Side-chain choices in a minibinder against a DUF6950 protein

The target is a DUF6950 domain-containing protein from Alphaproteobacteria. The site is a short helical stretch and nearby loops, where a small nonpolar patch lies among three arginines.

Target sequence: MTINRDIPALLHWIAAHRFQPHSWGRGGCCVSYALGGVHAQTGIDHLADLPVWSTRAEALAVARQLGGLTVALDARLVPIAPALAQRGDIAGLADRAFGVRLMIVEGELLSGPGELRQERLPRSAMVRAWSALPAGEPASE

Starting binder, 67 residues: QDYEKMFNKEGLKIYRIFTRLISTGDKDDKEFDEALNMLVKYEKGFTKEAVKVIDDLIDLFFDMYYA

Predicted starting complex, target first:
Amino acid sequence: MTINRDIPALLHWIAAHRFQPHSWGRGGCCVSYALGGVHAQTGIDHLADLPVWSTRAEALAVARQLGGLTVALDARLVPIAPALAQRGDIAGLADRAFGVRLMIVEGELLSGPGELRQERLPRSAMVRAWSALPAGEPASE
Amino acid sequence: QDYEKMFNKEGLKIYRIFTRLISTGDKDDKEFDEALNMLVKYEKGFTKEAVKVIDDLIDLFFDMYYA
Repeated sequence: MTINRDIPALLHWIAAHRFQPHSWGRGGCCVSYALGGVHAQTGIDHLADLPVWSTRAEALAVARQLGGLTVALDARLVPIAPALAQRGDIAGLADRAFGVRLMIVEGELLSGPGELRQERLPRSAMVRAWSALPAGEPASE
Repeated sequence: QDYEKMFNKEGLKIYRIFTRLISTGDKDDKEFDEALNMLVKYEKGFTKEAVKVIDDLIDLFFDMYYA
């Protein structure tokens, strides 16, 4: 099965969240934003099997149950080198409590929820990356 | 600073666990998770200021042990 990126859907997702402040619920946190971008591009909802959270403490408890956010993402998505991250991929930035916080790669910029509105950072801030696409089918090679 | 005025009974218990973990250097993930689960259970009854203080202690814990 081949999944292509739906870039118009991704751009709509990013635009729809431009003025949405960060909140710790699954409607406003960095995880829901980044994985919502994956869902918009691919139709794959990686949040579907996860517990609901609405506070930082709840989010942290979920992350620790999963072995940390990096481990949780490695189990669901394909890790890639940050230099290979493309528009729509997930960027991981250092975060001591969760191990990583997530943003969407837009090209030279990363976007994610900020205090009052969407935050933008240079792509050089990412220290990890995951492809939005599922693990590739074995090539017929 | 005035943590006794800031916290109810449950909040003060949680606060004391986190401050003890930080001050003794005791890297005890089990006790940390027990305190975190109490925070999950009781935080709805805390002020935003009280939650912020506990969140800052959690950040300090990670800065000390998981830099």

Binder helix 3 covers the patch, formed by target A57, L60 and A61, and reaches target T55, E58 and R64. Binder helix 4 meets target R56, R96 and A97. All structures and binding effects here are computed, and only experiments could confirm them. Each variant carries mutations in the template, meaning the best binder so far, and is compared with it.

1. Per the prediction, L39R/F62Y appears to compromise binding severely. In the template, binder L39 rests on target A57, and binder F62 on target R96 and A97. The variant cannot be placed reliably, so its contacts are unknown. An arginine plausibly suits this nonpolar spot in a positive surface poorly, but the tyrosine may share the blame.

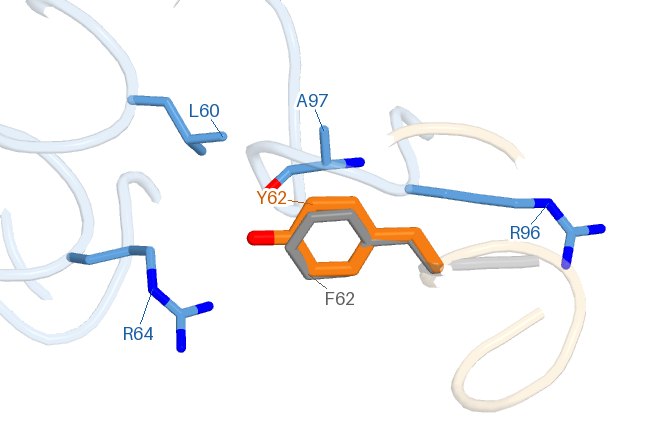
F62Y overlaid on the template's pose near target L60, R64, R96 and A97, with the old side chain gray, the new one orange and target residues blue. Throughout, dashed lines are the polar contacts of just the one model drawn; some don't hold up in repeat predictions, and the text doesn't count them.

2. In this binder, D29A/D63E is predicted to leave binding about the same. Binder D29 and D63 form salt bridges with target R64 and R96 respectively, whereas their replacements only graze these arginines. Neither bridge seems essential in this setting, and the template stays.

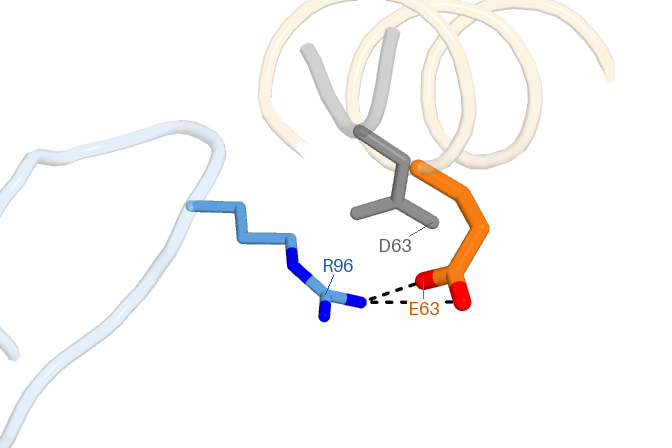
D63E beside target R96.

3. The model says E43N/D63E weakens the interface. Binder N43 keeps a hydrogen bond to target T55 but loses the packing of the longer glutamate, while binder E63 again hardly reaches target R96. Since D63E is tolerated in variant 2, the shorter side chain at 43 is the likelier cause.

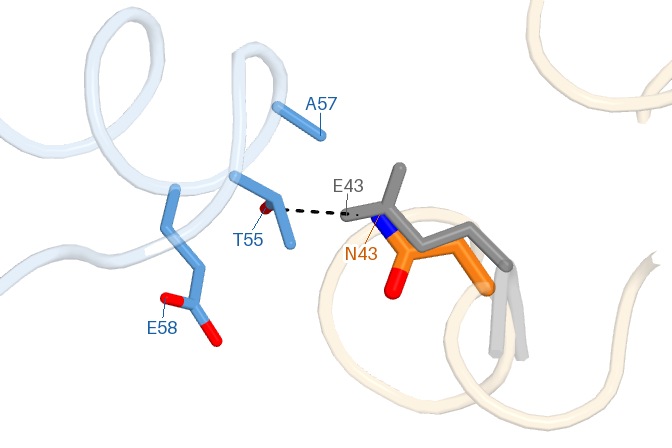
E43N with target T55, A57 and E58.

4. According to the structural model, D33T/L36H greatly decreases binding. In the template, binder D33 pairs with target R64, and binder L36 covers target A57, L60 and A61. No dependable bound structure emerges. Losing a salt bridge and putting a polar ring on the nonpolar patch could both contribute.

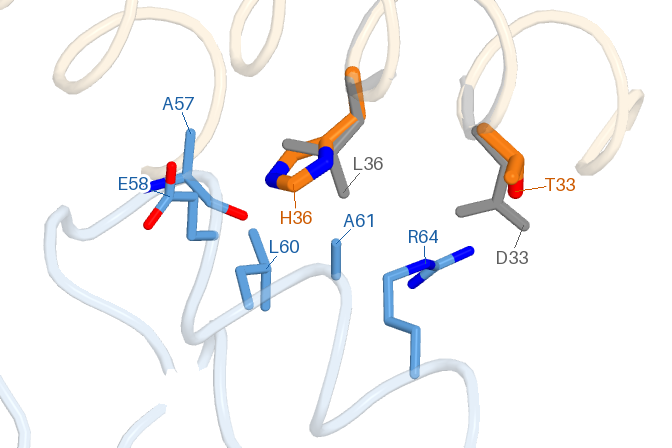
D33T/L36H overlaid on the template's pose, with target A57, E58, L60, A61 and R64.

5. Per the calculation, V40M/F62L appears to compromise binding. Binder M40 keeps valine's contacts with target A57 and E58 and adds A61. Binder L62 still touches target A97 but loses R96. An aromatic ring can lie along an arginine, so its removal may matter, though the effect of methionine is not separated.

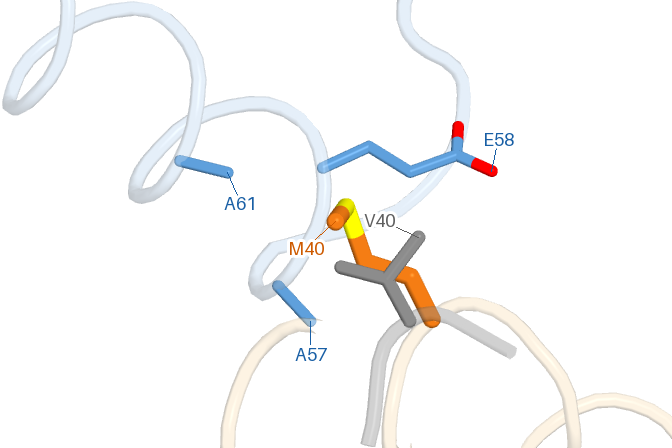
V40M with target A57, E58 and A61.

6. In this binder, D33Y/D59H is predicted to reduce binding sharply. The two binder aspartates pair with target R64 and R56 respectively, and the variant has no trustworthy placement. Removing a negative charge from each helix probably spoils the match to this arginine-rich site.

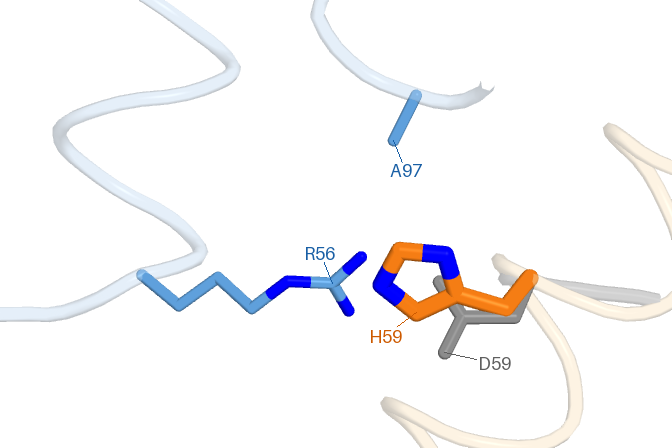
D59H overlaid on the template's pose near target R56 and A97.

7. The model says F62V/A67E weakens the interface. Binder V62, like leucine before it, keeps target A97 and loses R96. At the binder's end, A67 brushes target R96, while E67 makes no lasting contact. Two variants now suggest that a smaller aliphatic residue is a poor substitute for F62, although neither isolates it.

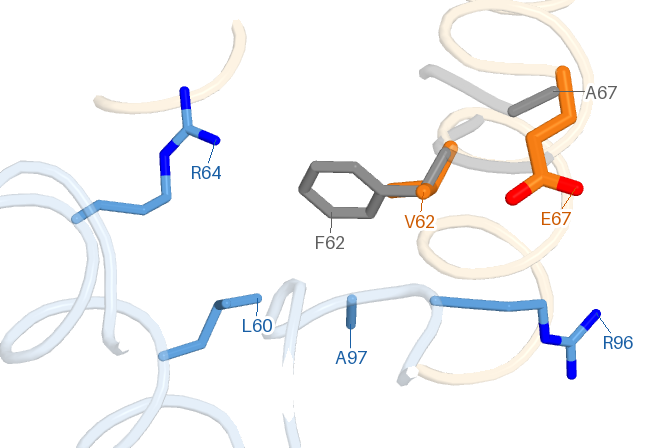
F62V/A67E with target L60, R64, R96 and A97.

8. According to the structural model, D33K/L36H greatly decreases binding. As in variant 4, which shares L36H, the bound arrangement is uncertain. Histidine again replaces the leucine on the nonpolar patch, and lysine may repel target R64, which the aspartate attracts. Both variants also change binder position 33, so histidine cannot be singled out.

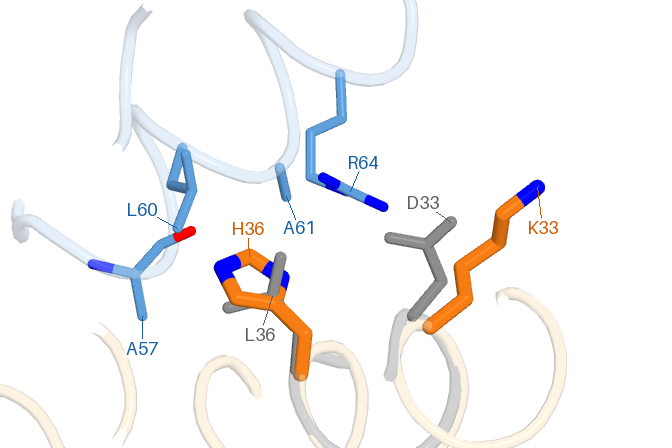
D33K/L36H overlaid on the template's pose, with target A57, L60, A61 and R64.

9. Per the prediction, D29E/V40H appears to compromise binding severely. In the template, binder D29 pairs with target R64 and binder V40 sits against target A57 and E58. The variant yields no reliable contacts. Glutamate preserves the charge, so the bulky, polar histidine is the more natural suspect.

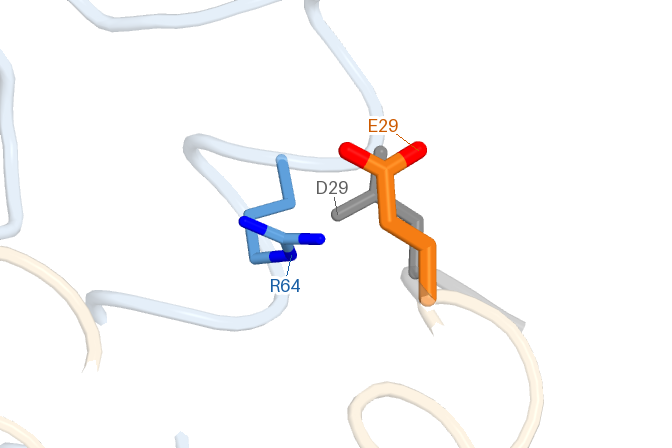
D29E overlaid on the template's pose beside target R64.

10. In this binder, D29E/Y66N is predicted to boost binding greatly. Binder E29 keeps the salt bridge to target R64, and binder N66 lightly touches target R96, where tyrosine has no stable contact. These small differences do not explain so large a gain or show which mutation supplies it. The result does strengthen the case against V40H in variant 9. D29E/Y66N is carried forward as the new template.

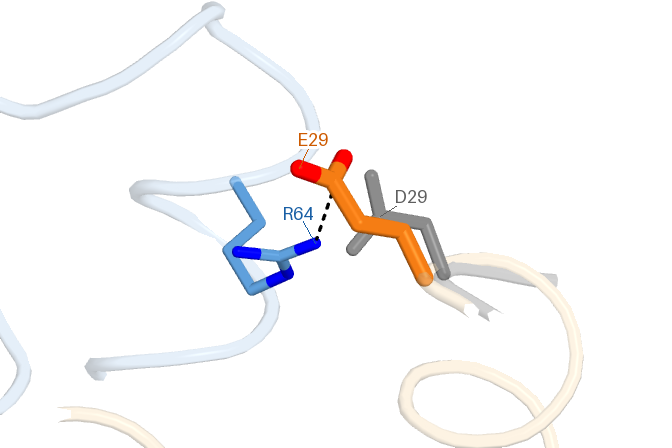
D29E beside target R64.

11. The model says L36F/D59A greatly weakens the interface. In the new template, binder D59 pairs with target R56 and also leans on R96. Alanine cannot form that salt bridge, and phenylalanine may be too bulky for leucine's place on target A57, L60 and A61. With no credible bound structure, both explanations remain inferences.

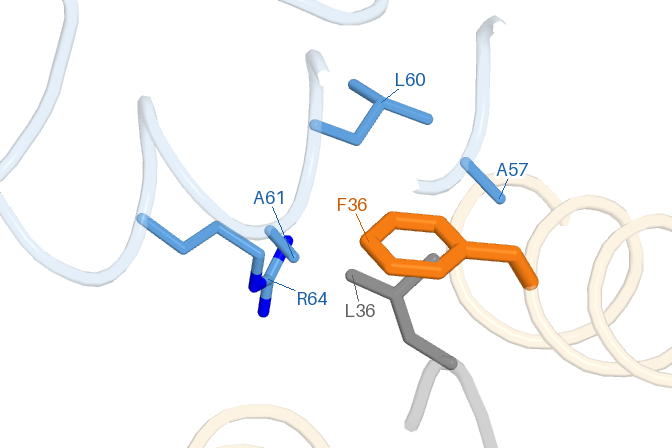
L36F with target A57, L60, A61 and R64.

12. According to the structural model, F32I/E43A sharply decreases binding. Binder I32 still lies against target R64, but binder A43 loses the hydrogen bond and packing with target T55. Binder L36 also leaves target A57 and A61, and binder D55 loses its backbone hydrogen bond with target R56, although binder D63 gains packing on target R96. The T55 contact may help seat the whole helix.

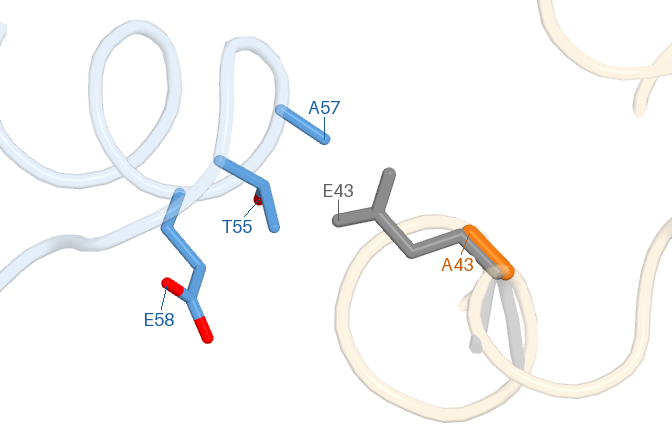
E43A with target T55, A57 and E58.

13. Per the calculation, M38E/D63E appears to compromise binding. Binder E63 here keeps the salt bridge to target R96 and adds packing, while binder D59 loses its contact with that arginine. Binder position 38 has no steady target contact before or after. The cost could lie within the binder's fold or around R96, and the contacts do not decide which.

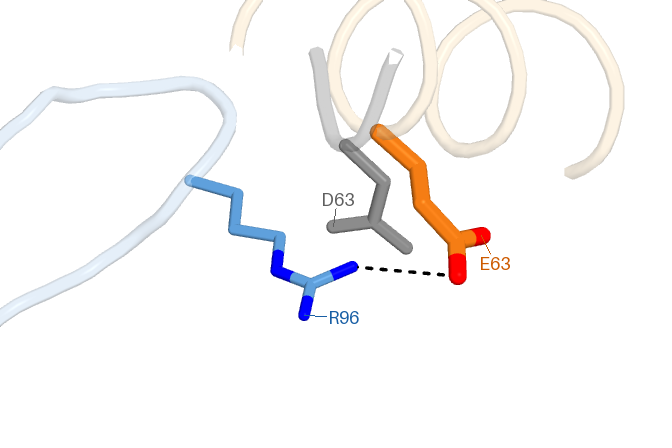
D63E beside target R96.

14. In this binder, F32L/V40A is predicted to reduce binding sharply. Both smaller residues keep their target partners, R64 for position 32 and A57 and E58 for position 40. Binder N66 gains a hydrogen bond to the backbone of target R96, but binder L36 loses target A57 and A61. That loss also accompanies replacement of F32 in variant 12, suggesting that neighboring bulk helps position the leucine.

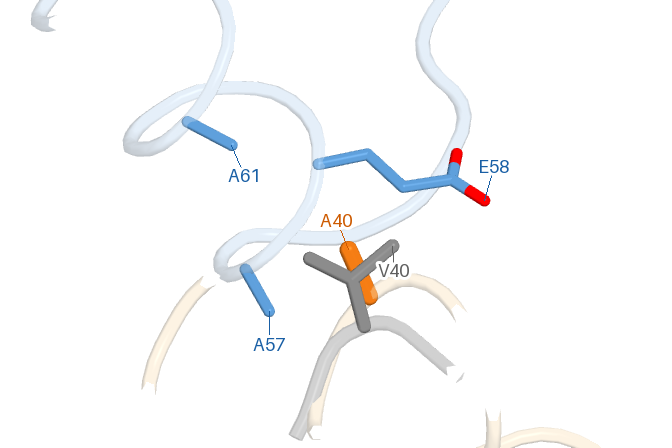
V40A with target A57, E58 and A61.

15. The model says E43Q/D59F weakens the interface. Binder Q43 hydrogen bonds to target E58 instead of T55, and binder F59 trades a salt bridge for packing on target R56, L60, A97 and F98. Binder D56 now pairs with target R56, and binder F62 reaches target L60. However, binder E29 loses its bridge to target R64, binder V40 leaves target A57, and binder D55 loses its backbone hydrogen bond with target R56. The added contacts apparently do not repay these losses.

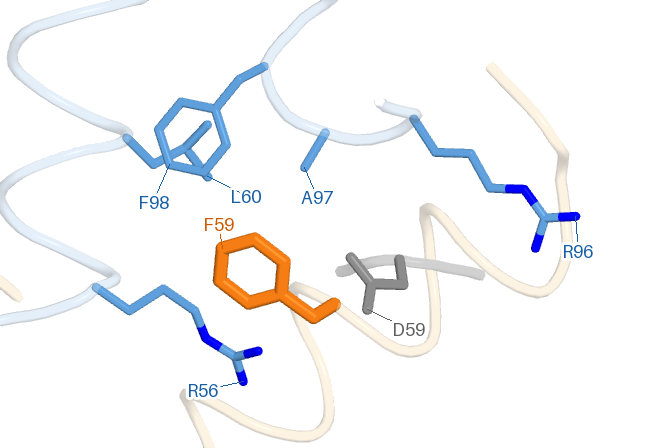
D59F with target R56, L60, R96, A97 and F98.

16. According to the structural model, D59W/D63W greatly decreases binding. Binder W59 only skims target R56, and binder W63 lies against target R96, so both salt bridges are gone. Binder N66 gains a hydrogen bond to the backbone of target R96. Large rings seem unable to replace this pair of charges.

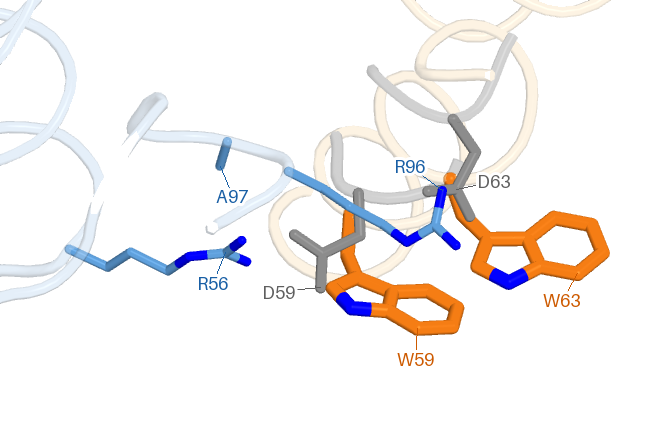
D59W/D63W with target R56, R96 and A97.

17. Per the prediction, E31I/I54L appears to boost binding. Neither binder position makes steady contact with the target before or after, and the only contact change is that binder F62 leaves target R96. This does not explain the gain, though better packing within the binder is a possibility. Both mutations are kept.

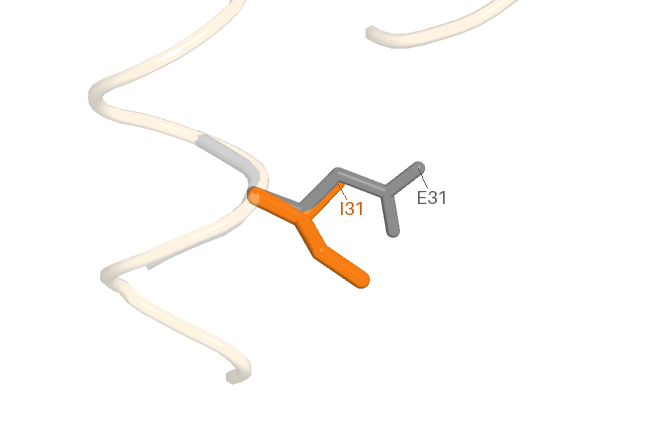
E31I, with no target residue near enough to be drawn.

The best design is variant 17, which carries D29E/E31I/I54L/Y66N. It is predicted to bind far better than the starting binder, and its interface is modelled with confidence.

Final sequence: QDYEKMFNKEGLKIYRIFTRLISTGDKDEKIFDEALNMLVKYEKGFTKEAVKVLDDLIDLFFDMYNA

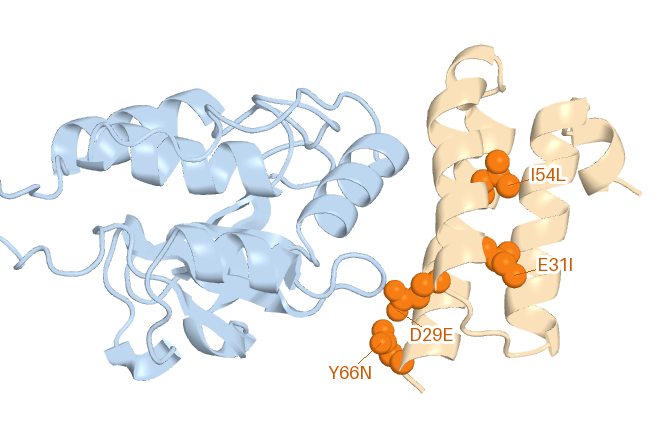
The final complex, with the target pale blue, the binder pale orange and the side chains of D29E/E31I/I54L/Y66N as orange spheres.

The predictions favor a binder with a closely fitted nonpolar center and an acidic rim. In the center, binder L36 covers target A57, L60 and A61, supported by binder L39 and V40. On the flanks, binder F32 lies on target R64 and binder F62 on target A97. Around the rim, binder E29 and D33 pair with target R64, binder D55 and D59 with target R56, and binder D63 with target R96. Binder E43 hydrogen bonds to target T55, and binder K44 supplies a positive partner for target E58. The pairs D29E/Y66N and E31I/I54L are favored for reasons the contacts leave open.

Because the mutations come in pairs, advice on any one position is tentative. The predictions disfavor charged or ring-bearing residues at binder positions 36, 39 and 40, smaller side chains at 32, 40, 43 and 62, and loss of the acids at 33 and 59, even when a replacement touches more of the target.